Student: Let me set out the two proteins first. The target is a chalcone isomerase family protein from Hirschia, possibly just one domain of it: MFSSQIIFAISFLLLSPEAAAASEMTLQPVGKVKYSLGPFKLYTATLLAPNGVFSSDDTFDLELTYARNISAKKLANASIIEMARLNQKPESTFEPLRQPLVICFGDVNKGDQITGRKQDKNRAEFYRNGALNCEIDHPNFSENFFSIWLSPEGRYPKKTARLLGLN
The binder is a nanobody, and this is the starting design: QVQLQESGGGLVQAGGSLRLSCAASGRISSFSRMGWYRQAPGKERELVATIYDNGITDYADSVRGRFTIARDNAKNTVYLQMNSLNPEDTAVYYCNAYLAPPGFAISDDYWGQGTQVTVSS

Computed backbone of the complex, before any changes:
Amino acid sequence: MFSSQIIFAISFLLLSPEAAAASEMTLQPVGKVKYSLGPFKLYTATLLAPNGVFSSDDTFDLELTYARNISAKKLANASIIEMARLNQKPESTFEPLRQPLVICFGDVNKGDQITGRKQDKNRAEFYRNGALNCEIDHPNFSENFFSIWLSPEGRYPKKTARLLGLN
Amino acid sequence: QVQLQESGGGLVQAGGSLRLSCAASGRISSFSRMGWYRQAPGKERELVATIYDNGITDYADSVRGRFTIARDNAKNTVYLQMNSLNPEDTAVYYCNAYLAPPGFAISDDYWGQGTQVTVSS
């Protein structure tokens, strides 16, 4: 008998339907947004989530495909400033994240893809062109970092709504 | 090219006030953050005050309640009002502006040349 419930019981030789379903229910596109500054294309962001539906409690991927060369130092600095702005805290609060962010981004070239994978409230993995590059595990890191794109209080609330699949 | 020009520094008695100005060659409404830093002789440069494009401000603990940062978009200028000055406020004060494209855009810090503030006892 192959039902989702029997998979718990057939432990010898069968994949659990929950494990198989989790494996097959990979992250799916929720929204995709292009960020530009006037005529300058900067990057495209794609949000991916279980079943294509965003929840802040779930794992998700934020995939950034860059349209320009940007140094790791500038990317980290921008992240620190935006996290401080959104959380109404001194930038010194986020300074411990500067060097980890430099390492996790690396210098990006035009066409490079950086993917941030939220694992939980504190922990995220960073992929460079599909390869795992590093992990940051720091109190509230994922919540603070991904809010740059996903908070309605962010700099571009209409783009946030599109990224979240709300428009 | 953005250029920042500080003015308003000088010599002042303890307990006095000064107002620093930072005029920008670009529109200050384009910067996500502007601020003031200071460096006393033999010390590291330290943050004094910041103002964000959403109007949020922040201050170093040593100046909170005495200093006020403000933007004037019409004059394209950021101000630092410094009240109740004491000799420990003696430093070169630098204006800083950060052009923020959000989330990994072109981000450049711009710095002024600095203006001296000297507080005598």
């Amino acid at each position: 008998m192959f039902s989702s419930q029997i998979i718990f019981a057939i432990s010898f030789l069968l994949l659990s339907p929950e494990a198989a379903a989790a494996s097959e229910m990979t992250l799916q596109p929720v929204g995709k947004v292009k960020y530009s500054l006037g005529p300058f294309k900067l990057y495209t962001a794609t949000l991916l989530a279980p079943n294509g539906v965003f929840s802040s409690d779930d794992t998700f991927d934020l995939e950034l495909t860059y349209a320009r060369n940007i140094s790791a130092k500038k990317l980290a600095n921008a992240s620190i400033i935006e996290m401080a702005r959104l959380n109404q805290k001194p930038e010194s609060t986020f300074e411990p994240l500067r060097q980890p962010l430099v390492i996790c981004f690396g210098d990006v070239n035009k066409g490079d893809q950086i993917t941030g994978r939220k694992q939980d409230k504190n922990r995220a993995e960073f992929y460079r062109n599909g390869a795992l590059n590093c992990e940051i595990d720091h109190p509230n890191f994922s919540e603070n970092f991904f809010s740059i794109w996903l908070s309605p209080e962010g700099r571009y609330p209409k783009k946030t709504a599109r990224l979240l699949g709300l428009n | 090219q953005v250029q920042l020009q500080e003015s308003g520094g000088g010599l002042v008695q303890a307990g006095g006030s000064l107002r620093l100005s930072c005029a920008a060659s670009g529109r200050i409404s384009s910067f996500s953050r502007m601020g003031w830093y200071r460096q006393a002789p033999g010390k590291e440069r330290e943050l004094v005050a910041t103002i964000y494009d959403n109007g949020i401000t922040d201050y170093a603990d040593s100046v909170r309640g005495r200093f006020t940062i403000a933007r004037d978009n019409a004059k394209n200028t950021v101000y630092l009002q410094m009240n109740s000055l004491n000799p420990e406020d003696t430093a070169v004060y630098y204006c800083n502006a950060y052009l923020a494209p959000p989330g990994f855009a072109i981000s450049d810090d711009y710095w002024g040349q600095g203006t001296q503030v000297t507080v005598s006892s």
Where does it sit?

Tutor: Mostly on its CDR3 loop, with help from CDR2 and one CDR1 residue. The target offers a greasy surface, including L42, Y43, L75, A78, I81 and W149, edged by charged residues. In the starting model, binder Y98 packs against A78 and I81, while F104 covers Y43, L75 and W149. The backbones of P102 and G103 hydrogen-bond to Y43. Around the rim, R33 pairs with the target's E91, and D53 with its R85 and R155. Residues are counted straight along each chain. Nothing here has been measured: structures and effects alike are computed, and whether any design really binds is unknown.

Student: Start with P101, in CDR3. Does P101M do anything to binding at all?

Tutor: Yes, it is predicted to strengthen it by a large margin, so M101 is carried forward. P101 only grazes L37 and L42, whereas M101 packs against Y35, L42 and Y156. Nearby, G103's backbone gains a hydrogen bond to Y66, though I106 loses its contacts with L42 and R68. Probably the longer, nonpolar side chain simply covers more of this greasy surface.

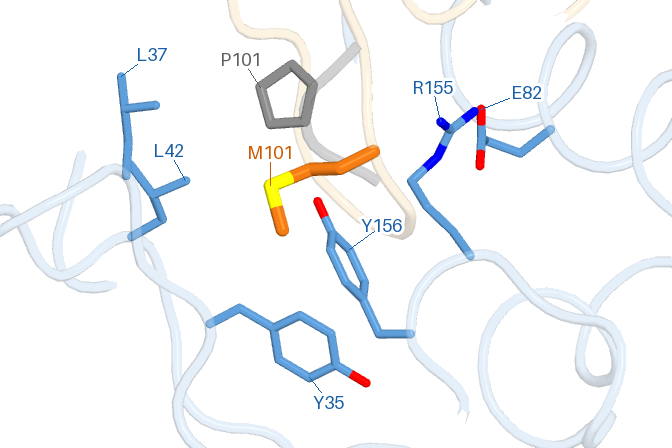
P101M up close, with the old side chain in gray, the new one in orange, and target residues Y35, L37, L42, E82, R155 and Y156 in blue. Here and below, any dashes link polar atoms that lie close in one sampled model; only those that persist from model to model count as bonds in the text.

Student: Next door is P102. Compare the P102L design with the best design so far: which binds the target more tightly?

Tutor: The best design so far does, by a wide predicted margin, so P102 stays. The proline touches I148, W149, R155 and Y156. L102 keeps I148 and Y156 and adds Y35, but gives up W149 and R155. Its backbone still bonds to Y43, yet G103's bond to Y66 disappears, which may be part of the cost.

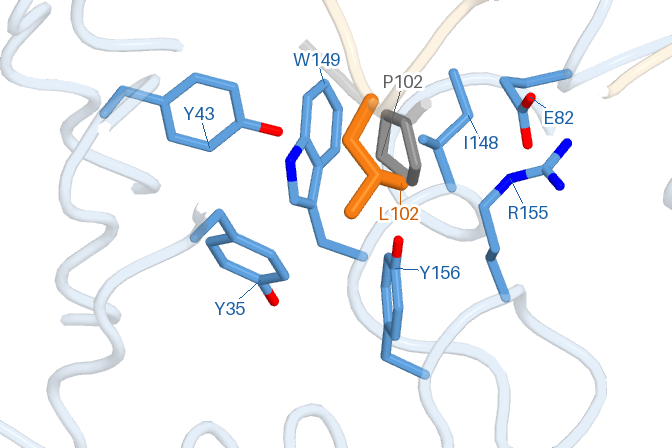
P102L up close, with target residues including Y43, I148, W149 and Y156.

Student: True or false: the P102I design binds the target less tightly than the best design so far?

Tutor: True, it is predicted to bind less tightly, though the drop is smaller than with leucine. P102 remains. I102 holds on to I148, W149 and Y156 and keeps the backbone bond to Y43. What goes is contact with R155, M101's packing on Y35 and, again, G103's bond to Y66. Losing that bond is a plausible shared weakness of both substitutions.

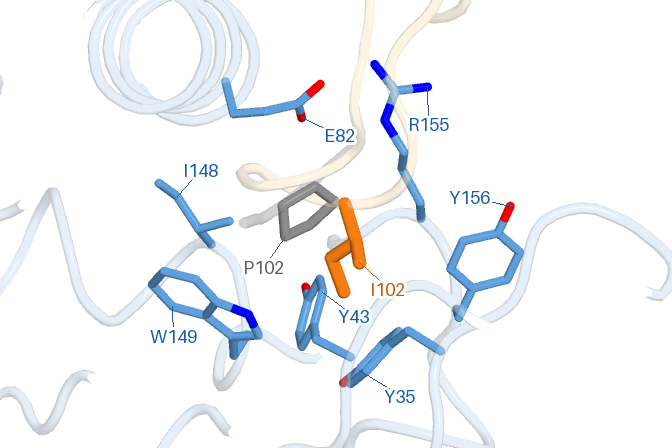
P102I up close, with target residues including Y35, Y43, W149 and Y156.

Student: Over to CDR2. If you tried D53Y in the binder, what outcome for binding would you anticipate?

Tutor: A decline, and a large one by prediction, so D53 stays. The aspartate forms salt bridges with R85 and R155. Y53 packs on both arginines and hydrogen-bonds to them, but carries no negative charge. That missing charge probably costs more than the new contacts return.

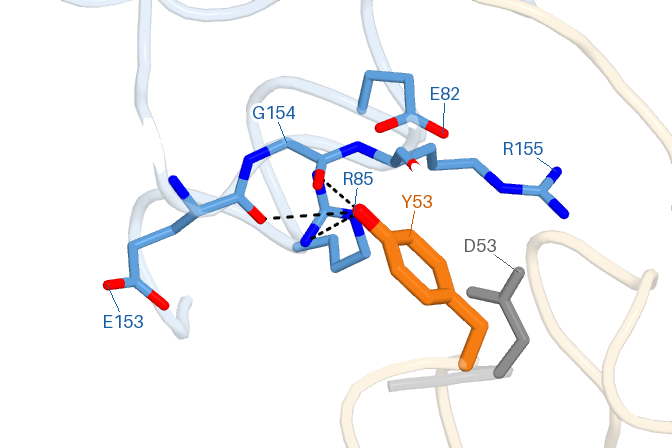
D53Y up close, with target residues including E82, R85 and R155.

Student: In CDR1, does S32W do anything to binding at all?

Tutor: Yes, it is predicted to weaken it greatly, and S32 is kept. The serine hardly meets the target, just brushing E82 and R155. W32 packs on E82, R85 and R155, but the whole binder shifts: P102 loses I148 and W149, and F104 loses L42. The likely culprit is bulk, with the large ring gaining contacts at the rim while upsetting those of CDR3.

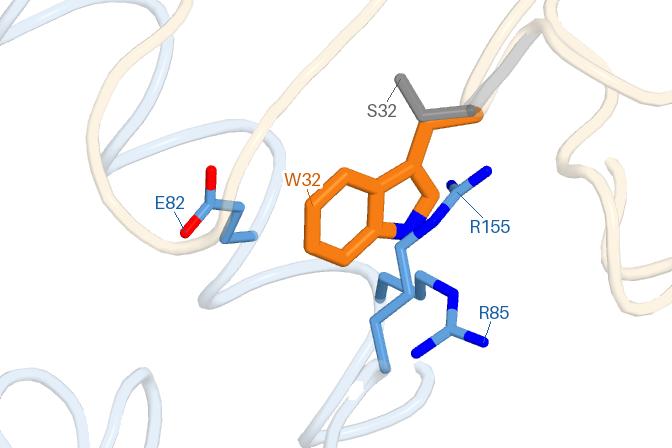
S32W up close, with target residues E82, R85 and R155.

Student: Now four at once: Y52I+Y98D+P102K+A105K. Compare that design with the best design so far: which binds the target more tightly?

Tutor: The best design so far, by a large predicted margin, so none of the four is adopted. I52 loses Y52's hydrogen bond to E91. D98 keeps the bond to N77 but not the packing on I81. K102 merely grazes Y156, and K105 finds no steady partner where A105 had packed on K74. One plausible factor is charge placed against a greasy surface, but the four can't be separated.

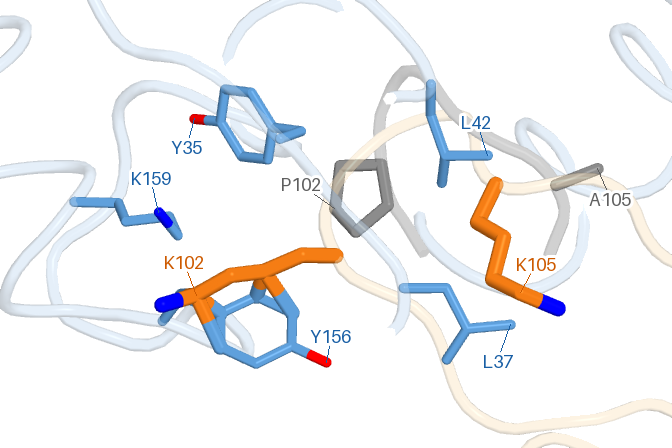
P102K and A105K up close, the old binder laid onto the new pose, with target residues including Y35, L42, Y156 and K159.

Student: Take Y98 by itself, then. True or false: the Y98F design binds the target less tightly than the best design so far?

Tutor: False; it is predicted to bind more tightly, a clear gain, and F98 is carried forward. Y98 hydrogen-bonds to N77 and packs on I81. F98 gives up that bond and packs on N77, A78 and I81. Dropping the polar hydroxyl probably suits a spot lined by A78 and I81.

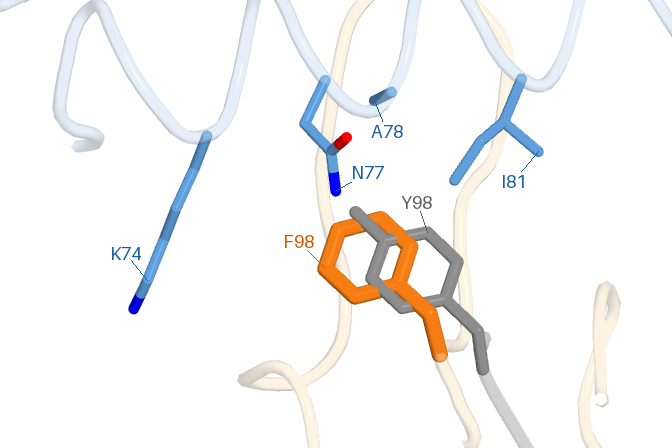
Y98F up close, with target residues K74, N77, A78 and I81.

Student: If you tried S107Q in the binder, what outcome for binding would you anticipate?

Tutor: A decline, predicted to be large, so S107 stays for now. S107 has no steady contact with the target, and Q107 only grazes K74. R33 even gains packing on E91. The contacts don't explain this result.

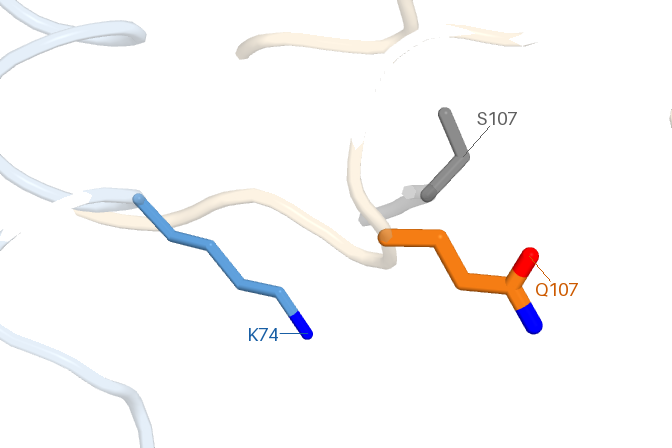
S107Q up close, with target residue K74.

Student: Does D108E do anything to binding at all?

Tutor: Yes, it is predicted to weaken it greatly, and D108 is kept. Both acids form a salt bridge with K74, so the charge pairing survives. Elsewhere, Y52 loses I81, F98 loses N77 and A100 loses A78, while F104 gains L75. Those losses may contribute, but they don't fully account for so large a drop.

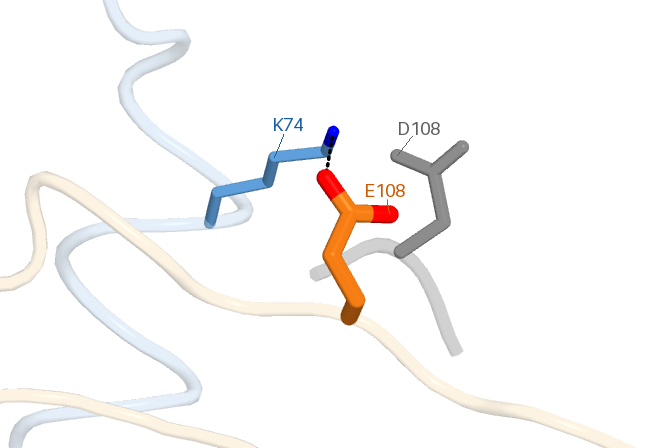
D108E up close, with target residue K74.

Student: Back to P102. Compare the P102A design with the best design so far: which binds the target more tightly?

Tutor: The best design so far, by a large predicted margin, so the proline stays. A102 is reduced to light touches on Y35, Y43 and Y156, losing the backbone bond to Y43 and the packing on I148 and W149. G103's bond to Y66 goes too, as with leucine and isoleucine. Here the small side chain probably leaves surface uncovered as well.

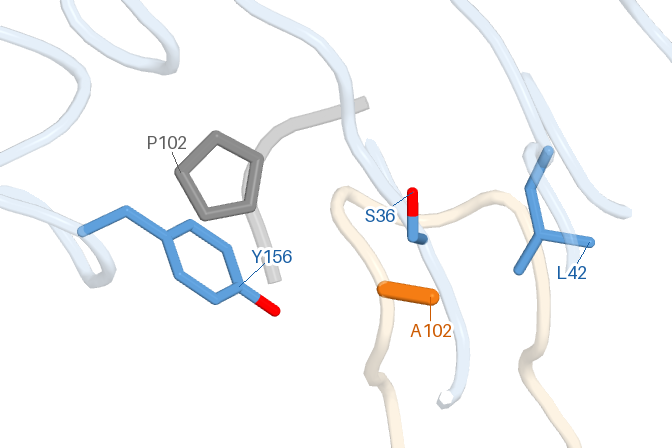
P102A up close, the old binder laid onto the new pose, with target residues S36, L42 and Y156.

Student: Another combination: Y52V+F104G+S107Q+D108E. True or false: this design binds the target less tightly than the best design so far?

Tutor: False; it is predicted to bind more tightly, a clear gain, and all four are carried forward. There are real losses. V52 lacks the hydrogen bond to E91, G104 gives up broad packing on L42, Y43, Y66, R68 and I70, and E108 only grazes K74. In return, Q107's side chain bonds to the backbone of S71, its own backbone bonds to K74, and D58 gains hydrogen bonds to E91 and S92. Those polar contacts may repay the lost packing. S107Q and D108E each do badly alone, so the benefit belongs to the combination.

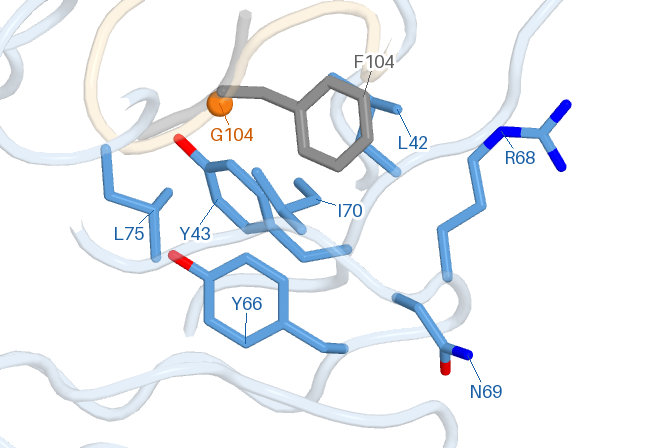
F104G up close, with target residues including L42, Y43, Y66, R68 and I70.

Student: If you tried R27K+T50V+F98L+Q107I in the binder, what outcome for binding would you anticipate?

Tutor: A decline, again predicted to be large, so all four are left out. K27 has no steady contact, just like R27, and V50 grazes E91 as T50 does. The visible changes are in CDR3: L98 only brushes N77 and I81, and I107 loses every contact Q107 makes with S71 and K74. Isoleucine's nonpolar side chain can't replace glutamine's hydrogen bond, which may matter, but the shares remain unknown.

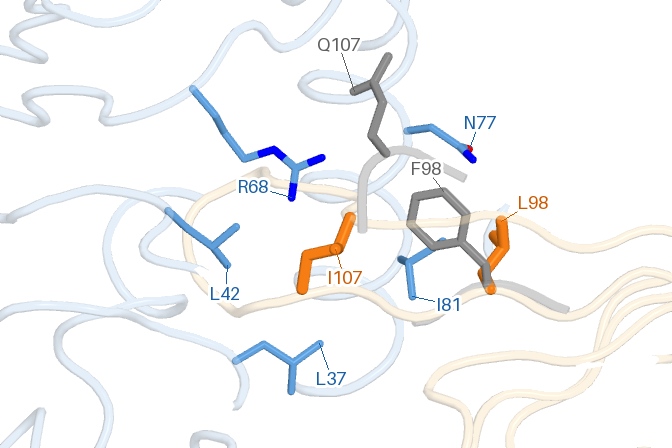
F98L and Q107I up close, the old binder laid onto the new pose, with target residues including L37, L42, N77 and I81.

Student: Does G103Q do anything to binding at all?

Tutor: Yes, it is predicted to weaken it greatly, so G103 stays. Q103 bonds to S79 and packs on W149, but the backbone bond to Y66 is lost, and M101 loses Y35 and S36. Probably the larger side chain disturbs a tightly packed stretch of the loop.

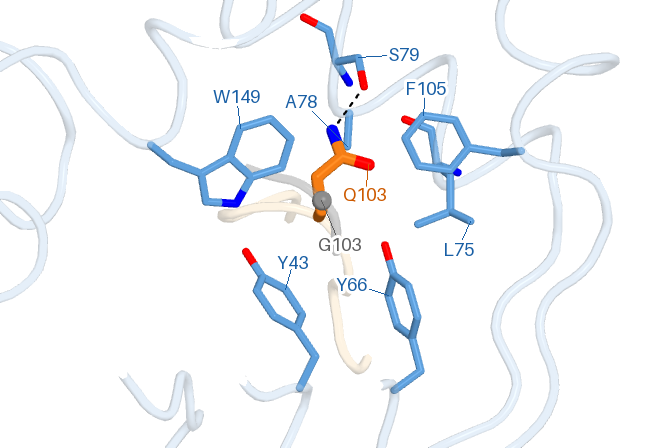
G103Q up close, with target residues including Y43, Y66, S79 and W149.

Student: Compare the S32G+D53A+D58I+F98W design with the best design so far: which binds the target more tightly?

Tutor: The best design so far, by a large predicted margin, and none of the four is kept. The model settles on no trustworthy pose, so there are no new contacts to read. D53A and D58I do remove two acids, one paired with R85 and R155, the other bonded to E91 and S92. That loss of charge is a plausible cause, not an isolated one.

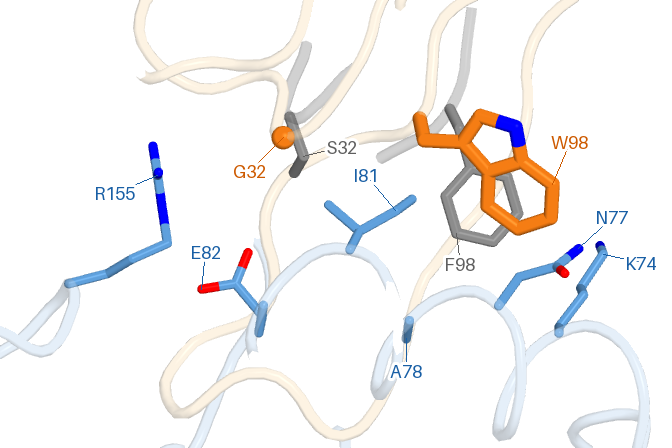
S32G and F98W up close, with target residues including K74, A78, I81 and R155.

Student: And T50I+D53F+P102L+I106S? True or false: this design binds the target less tightly than the best design so far?

Tutor: True, it is predicted to bind far less tightly, and the best design stands. Once more the pose can't be trusted. D53F removes the charge facing R85 and R155, which may well hurt, as D53Y does alone. I106S also swaps a greasy side chain, packed on L37 and F40, for a polar one, but nothing separates the four.

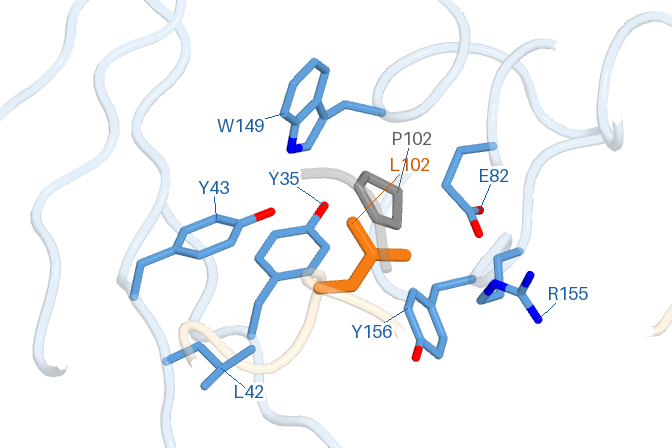
P102L up close, the variant laid onto the earlier design's pose, with target residues including Y43, E82, W149 and Y156.

Student: So which design comes out on top?

Tutor: The one combining P101M, Y98F, Y52V, F104G, S107Q and D108E, predicted to bind far more tightly than the starting design: QVQLQESGGGLVQAGGSLRLSCAASGRISSFSRMGWYRQAPGKERELVATIVDNGITDYADSVRGRFTIARDNAKNTVYLQMNSLNPEDTAVYYCNAFLAMPGGAIQEDYWGQGTQVTVSS

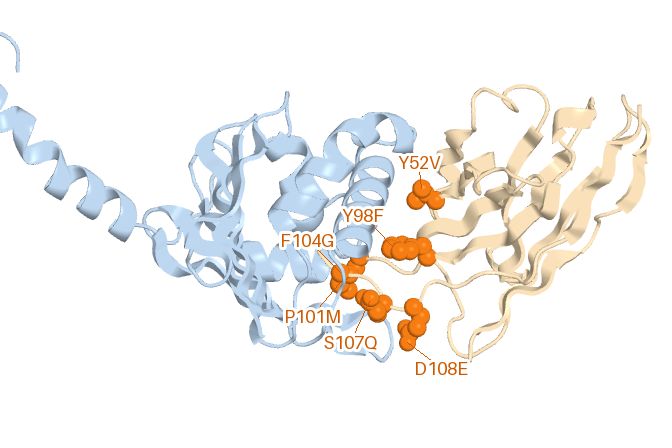
The whole final complex, with the target in pale blue, the binder in pale orange, and the side chains that differ from the start as orange spheres.

Student: What does this target want from a binder, then?

Tutor: The predictions favor a greasy CDR3 centre framed by well-placed charge. At 101, a long nonpolar side chain such as methionine suits Y35, L37 and L42. At 98, phenylalanine suits A78 and I81 better than tyrosine; leucine, tryptophan and aspartate appear only in failed combinations. Proline is favored at 102, since leucine, isoleucine and alanine each do worse alone, and glycine at 103, where glutamine fails.

On the rim, 53 calls for an acid facing R85 and R155. R33 pairs with E91 and D58 bonds to E91 and S92, so keeping both looks sensible, though neither is tested alone. A small residue is the safer choice at 32, where tryptophan fails.

Keep more doubt about V52, G104, Q107 and E108: they help together, but which of them matters is unresolved. Above all, avoid judging a substitution by its new contacts alone. Y53 and W32 both gain some, and both are predicted to bind far worse.